The surface to be covered was a stretch of beta strands on the WYL domain-containing protein from Pallidibacillus, with greasy side chains in the middle and polar ones around the rim. Every structure and outcome here was predicted by a model, and none was tested experimentally.

The target sequence was: MQGLLIKCAVDKKPVEIIYQSKKGTISQRTILIKKVNQQQILAYCYQKRQIRSFIIEQILAVQPVKKRFTTPA

The starting binder, a 92-residue minibinder, was: SSRDFRAFLRYLRKFLRAIKRGDLRRARRYTAEMVNIVQGRGRGSRPYVPGSSKSKRRQVRNLYALARFAIKNLPPSHRREARRIVRELRRQ

Predicted structure:
């Protein structure tokens, strides 16, 4: 898990996560990871439009963001 | 589509049997496929579901949480059928 998150941060690649809060609420978030340590990540959350921390052990799944690539003329 | 829902149910049954056997590696794979289906993603886009260093009990709890997320993302009629299967197979 941590290696994948670090690669996404280095590549500046947004990802989707399925995240469970301590209260048990499960949400899907689109994030741009800024920093990664052993216990948490610091990431921009597109839904909240702010920097948030996420506990790595509470990330249930990580998946790529669906993208459309426009080929330059 | 009905093809996608039939595939979802196959993975749901496999997931429930894997959980009962304690086969967490396969349970993670099957829940990842369920999520993949409800989000309209191809096989190459399968989500990463961590195995983590958590206790077996916590891993199972998290996998059930992920499965509930996947079921909740089904259309209402499909959701009811999926929940009926969960009840049926957990009795066994």
């Amino acid at each position: 898990m941590q290696g994948l998150l670090i690669k996404c941060a280095v590549d500046k690649k947004p990802v989707e996560i399925i995240y469970q809060s301590k209260k048990g609420t499960i949400s899907q978030r689109t994030i741009l990871i800024k920093k990664v340590n052993q216990q948490q990540i610091l990431a921009y959350c597109y839904q909240k439009r702010q920097i948030r921390s996420f506990i790595i052990e509470q990330i249930l799944a990580v998946q790529p963001v669906k993208k459309r690539f426009t080929t330059p003329a | 589509s009905s093809r996608d829902f039939r595939a979802f149910l196959r993975y749901l049954r496999k997931f429930l049997r894997a959980i009962k056997r304690g086969d967490l590696r396969r349970a993670r794979r099957y829940t990842a496929e369920m999520v993949n289906i409800v989000q309209g993603r191809g096989r190459g886009s399968r989500p990463y579901v961590p195995g983590s260093s958590k206790s077996k009990r916590r891993q199972v709890r998290n996998l059930y949480a992920l499965a509930r997320f996947a079921i909740k993302n089904l259309p209402p009629s499909h959701r009811r059928e999926a929940r009926r299967i969960v009840r049926e197979l957990r009795r066994q």

Its second and third helices and the long loop between them faced the target. Each variant was compared with the current lead, the best design so far, and its substitutions were kept only if it did better.

We begin with V49F and F69K. Binder V49, in the loop, grazed the target's L60 and A61, while F69, on the third helix, rested on the target's I18 and I26. The prediction was strongly unfavorable, and no reliable pose emerged. A charge against two isoleucines could be costly, as could extra bulk in the loop, but the two effects could not be separated.

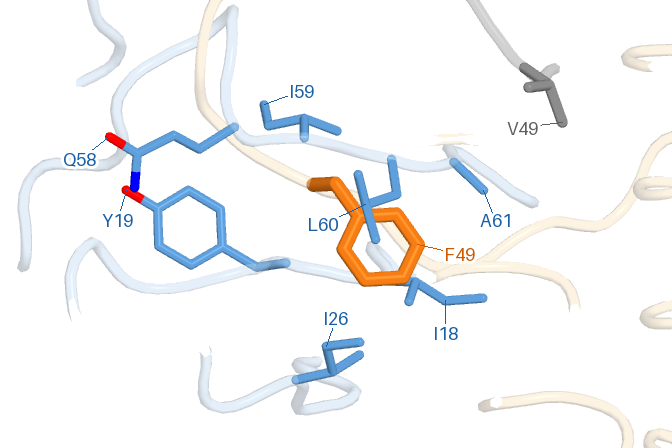
V49F laid onto the earlier pose near target I18, L60 and A61, with the old side chain gray, the new one orange and target residues blue. Throughout, dashed lines are the polar contacts of just the one model drawn; only those that persist from model to model count as bonds in the text.

Next came R41L and L66A. Binder R41 formed a salt bridge with the target's E16 and contacted its Q63, P64 and K66, while binder L66 lay against the target's I18 and A61. The model expected binding to fall sharply. It could not place the binder convincingly, perhaps because a rim charge and central hydrophobic bulk vanished together.

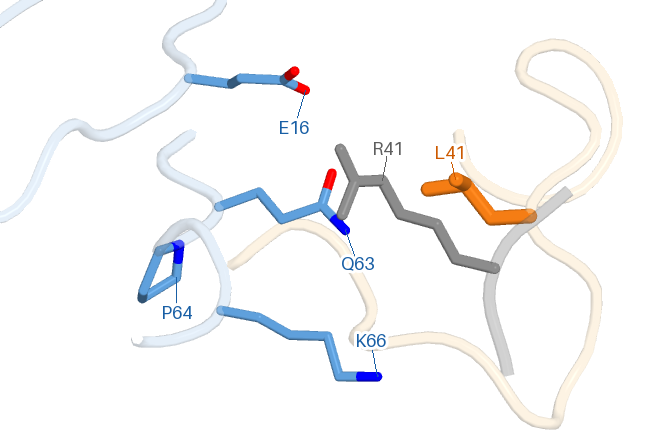
R41L beside target E16, Q63, P64 and K66.

G40K and N62W changed a loop glycine with no lasting contact and a third-helix asparagine touching the target's L60. The pair was predicted to disfavor binding. The tryptophan still met L60 and the lysine found no partner, so the contacts left the decline unexplained.

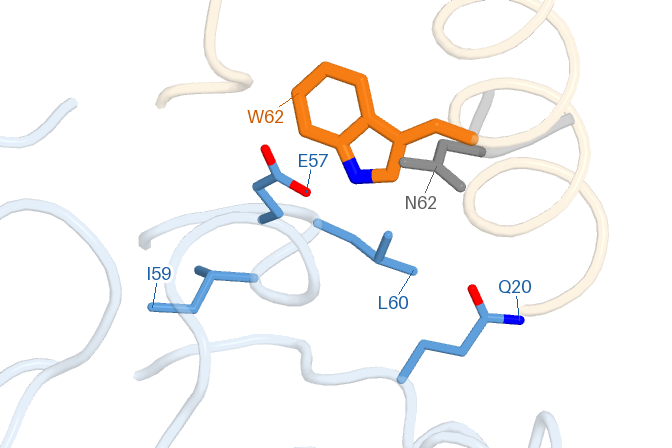
N62W near target Q20, E57 and L60.

Then came Y48F with S52K. Binder Y48 touched the target's M1 and L4, hydrogen-bonded to the M1 backbone, and paired backbone to backbone with its V62. S52 had no steady contact. The computed effect was about neutral. The phenylalanine only brushed the target's A61 and V62, and the lysine stayed free, suggesting that the tyrosine's contacts were dispensable.

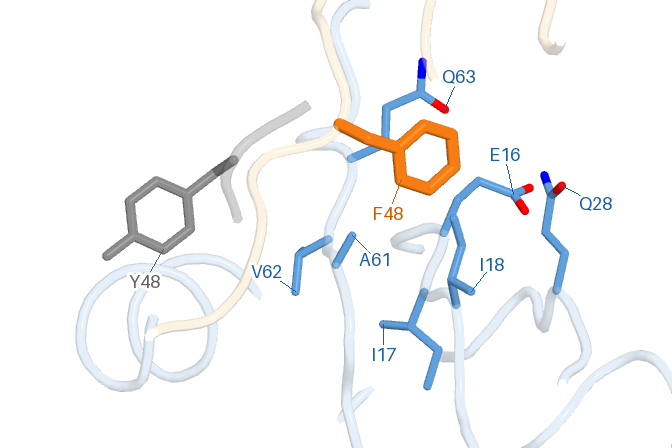
Y48F near target A61, V62 and Q63, with the old binder laid onto the new pose.

V35E altered a second-helix valine that skimmed the target's I18 and Q63, and N62Q revisited the asparagine on the target's L60. The model expected binding to fall. The glutamine kept that contact, but the glutamate pressed on I18, plausibly a poor home for a charge. Binder L66 and F69 shifted their contacts, and Q39 lost its hydrogen bonds to the target's Q63 and K66.

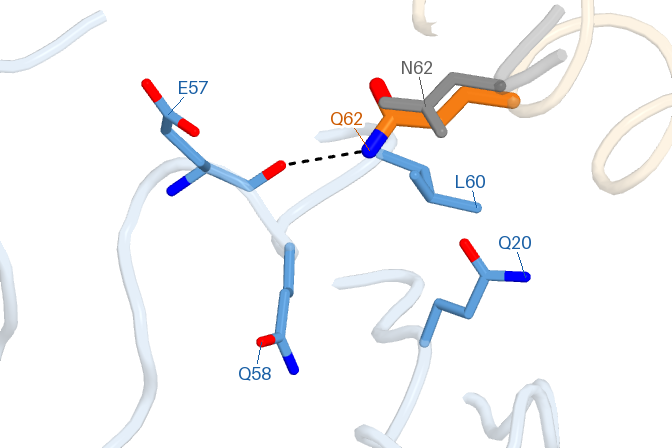
N62Q near target Q20, E57 and L60.

Q39K was paired with R41L. Binder Q39, on the second helix, hydrogen-bonded to the target's Q28, Q63 and K66, and R41 held the salt bridge to its E16. Together they disfavored binding in the prediction. The lysine kept only the Q28 bond and the leucine only a contact with Q63, so polar links were probably lost with nothing to replace them.

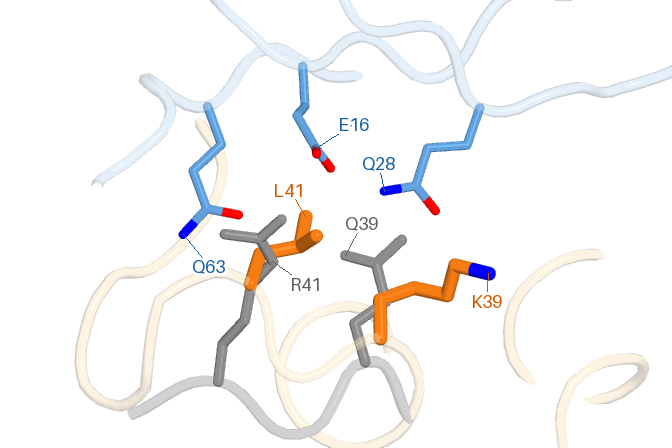
R41L and Q39K near target E16, Q28 and Q63, with the old binder laid onto the new pose.

Q39K returned with Y48E, changing that same glutamine and the tyrosine on the target's M1 and L4. The forecast was unfavorable. The lysine again bonded only to the target's Q28, and binder R41 lost its bond to the target's P64. The glutamate kept just the backbone pairing with V62, so losing the ring may have contributed.

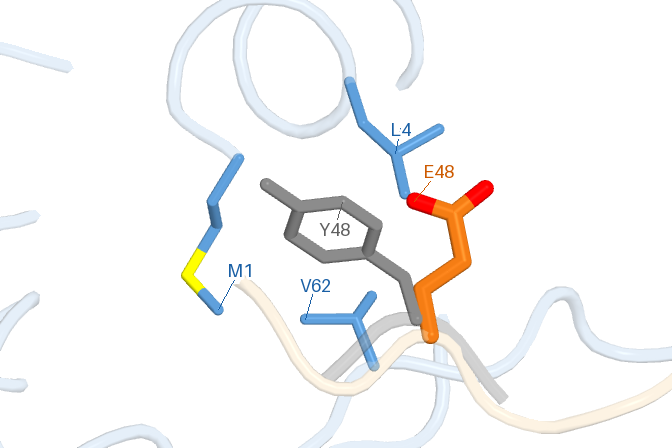
Y48E beside target M1, L4 and V62.

P47L and F69Y followed. The loop proline touched the target's Q63, and the phenylalanine covered its I18 and I26. The model expected binding to rise, and this variant became the current lead. The leucine reached the target's A61 as well as Q63, while the tyrosine preserved both isoleucine contacts. Binder R46 gained the target's P64, though Q39 let go of its Q28. Broader packing may explain the gain, but neither substitution was tested alone.

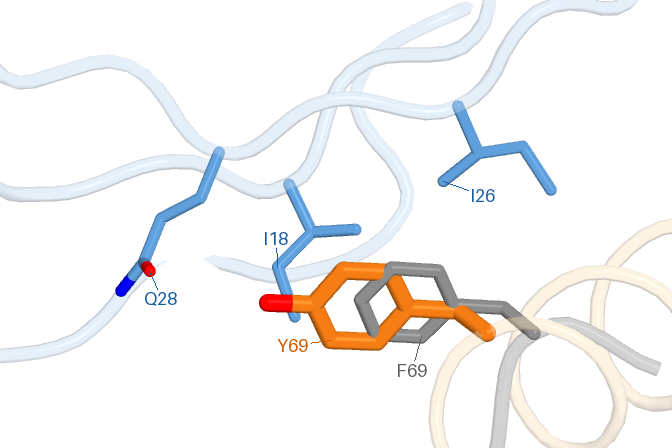
F69Y beside target I18, I26 and Q28.

A65S and Y69L both lay on the third helix, where the alanine grazed the target's Q20, I26 and L60, and the tyrosine sat on its I18 and I26. They were predicted to disfavor binding heavily, and no dependable pose was found. Both variants lacking a ring at 69 had now fared this way, hinting that the isoleucines suit an aromatic face, though each carried a second substitution.

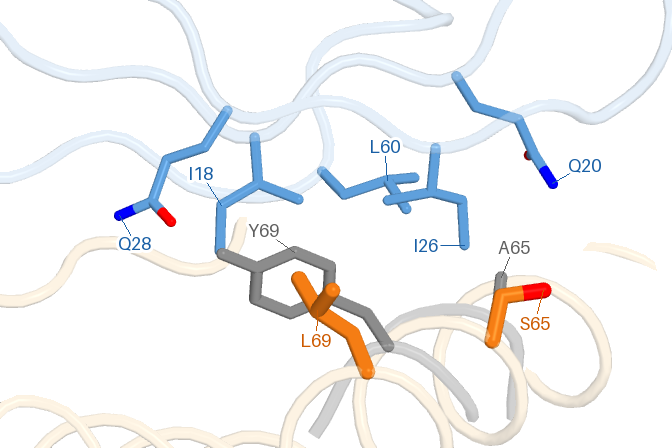
Y69L and A65S near target I18, Q20, I26 and L60.

Y48W and A65L enlarged the tyrosine on the target's M1 and L4 and the alanine just short of its I26 and L60. The prediction was favorable, giving a new current lead. The tryptophan gave up M1 but spread across the target's L4, V62, Q63 and P64, keeping the backbone pairing. The leucine settled onto I26 and L60. Both probably buried more nonpolar surface.

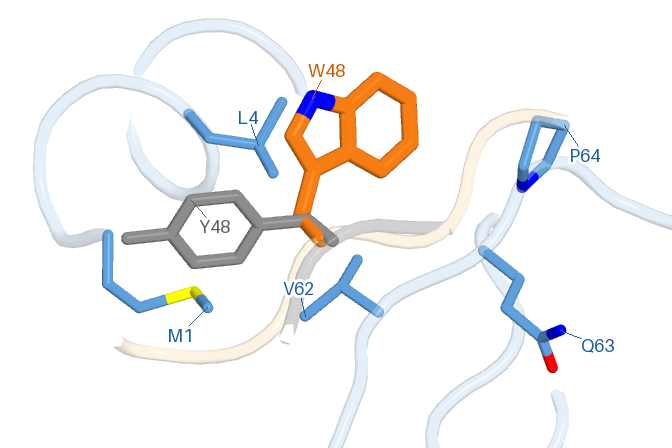
Y48W beside target M1, L4, V62, Q63 and P64.

G51S and L65D replaced a loop glycine without steady contacts and that new leucine on the target's I26 and L60. The model expected binding to fall. The serine found no partner, and the aspartate traded its packing for a hydrogen bond to the target's Q20, probably a poor exchange. Binder R58 also lost a salt bridge to the target's E57, while V35 gained contact with its I18.

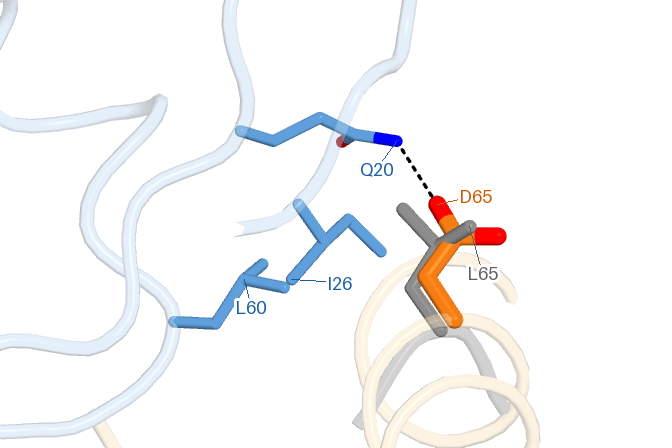
L65D near target Q20, I26 and L60.

L65D appeared again with S53A, changing the same leucine and a loop serine with no regular partner. This pair strongly disfavored predicted binding. The aspartate again bonded to the target's Q20, and the alanine made no lasting contact. The repeat pointed to a cost for charge beside I26 and L60, though the contacts did not explain the steeper drop.

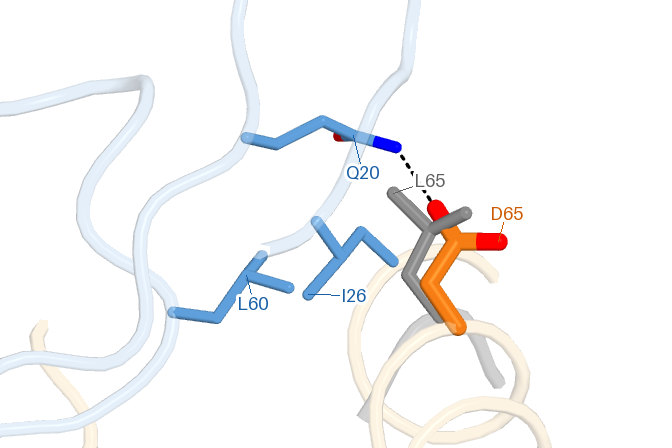
L65D, from the variant with S53A, near target Q20, I26 and L60.

Now consider Q39L and L47P, which restored the original proline. Binder Q39 bonded to the target's Q63 and K66, and L47 lay on its A61 and Q63. The computed effect was favorable, and this became the current lead. Both new residues touched the target only lightly, but the pose shifted. Binder W48 gained the target's E16 and I17, and R46 made a backbone hydrogen bond to its Q63, while R41 lost its salt bridge and most other contact. The benefit may have come from reseating the loop.

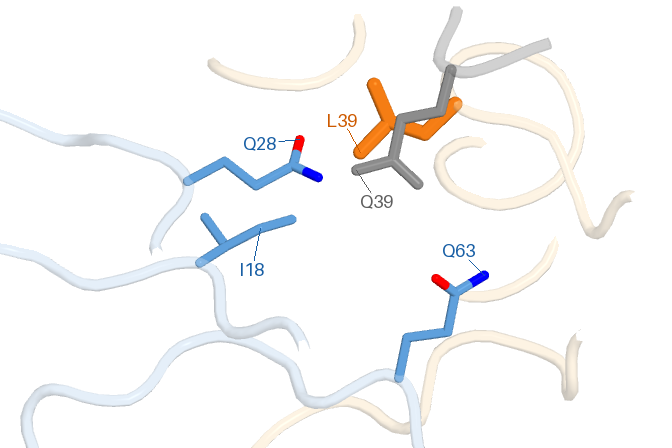
Q39L near target I18, Q28 and Q63.

P75S, in a later loop, and L89I, on the fourth helix, changed residues with no steady target contact. The model expected binding to hold about level. Neither replacement engaged the target, which likely explains the indifference.

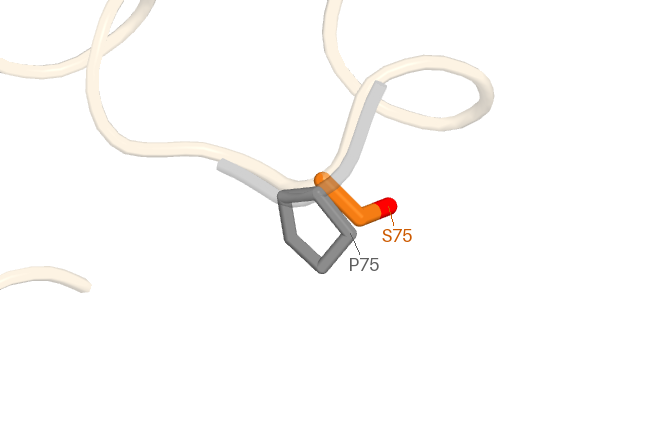
P75S, with no target residue close enough to be drawn.

G51S was then combined with Y64L. In this pose, binder G51 paired backbones with the target's L60, while Y64, on the third helix, had no stable contact. The predicted influence was roughly neutral. The serine kept the pairing and added bonds to the target's I59 and L60 backbone. Binder L64 stayed clear, and L65 picked up L60. The new bonds may merely have replaced bonds to water.

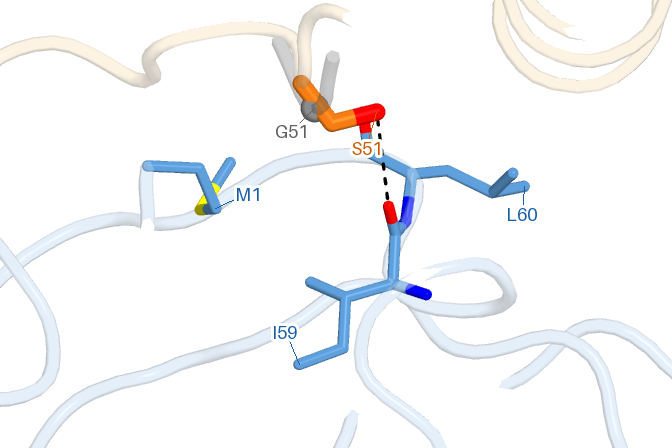
G51S beside target M1, I59 and L60.

R41H and R46N exchanged two loop arginines. R41 now only brushed the target's Q63, whereas R46 bonded to it through the backbone and lay along the target's P64 and K66. The prediction was unfavorable. The histidine bonded to the target's E16 and Q63, and the asparagine added a bond to P64 but lost K66. Losing the long side chains may have mattered, although the contacts gave no clear explanation.

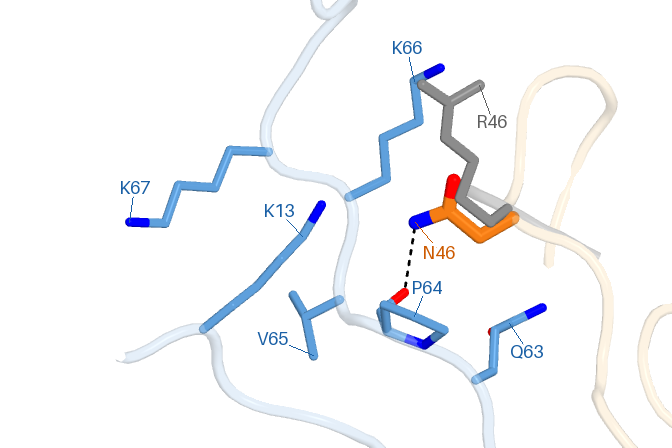
R46N near target Q63, P64 and K66.

The best design overall was therefore the lead carrying Q39L, Y48W, A65L and F69Y, with proline back at 47. Its predicted binding was far better than the starting design's, and its interface was modelled with confidence.

Its sequence was: SSRDFRAFLRYLRKFLRAIKRGDLRRARRYTAEMVNIVLGRGRGSRPWVPGSSKSKRRQVRNLYLLARYAIKNLPPSHRREARRIVRELRRQ

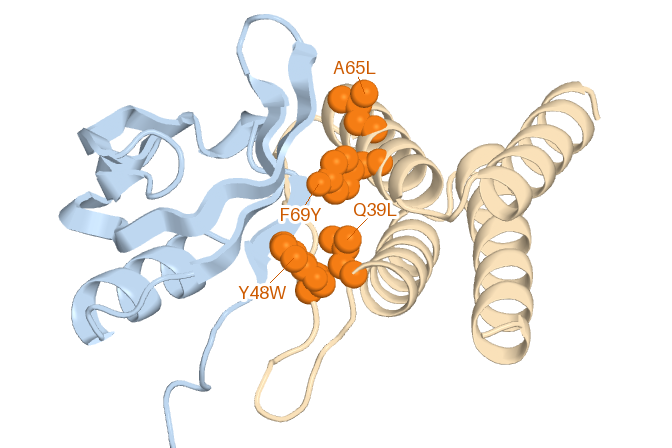
The final complex, with the target pale blue, the binder pale orange and side chains that differ from the start as orange spheres.

So what does this target want? The predictions favor hydrophobic cover for its I18, I26, L60 and A61, supplied by leucines at binder positions 65 and 66 and an aromatic ring at 69. They favor a large aromatic at binder position 48, where tryptophan finally spanned the target's E16 to I18, Q28, and A61 to Q63.

The preferred pose also laid the loop along the target's strand, with backbone hydrogen bonds from binder G51 to L60, V49 to V62, and G40 and R46 to Q63. At the rim, binder S53, R58 and N62 met the target's E57, and R61 met its Q20.

The predictions argue against charge at binder position 65 and, less directly because substitutions came in pairs, against charge at 35, 48 or 69, shrinking 66, losing the ring at 69 or enlarging 62. Extra hydrogen bonds did not guarantee a predicted gain, especially when they came at the expense of packing on the hydrophobic center.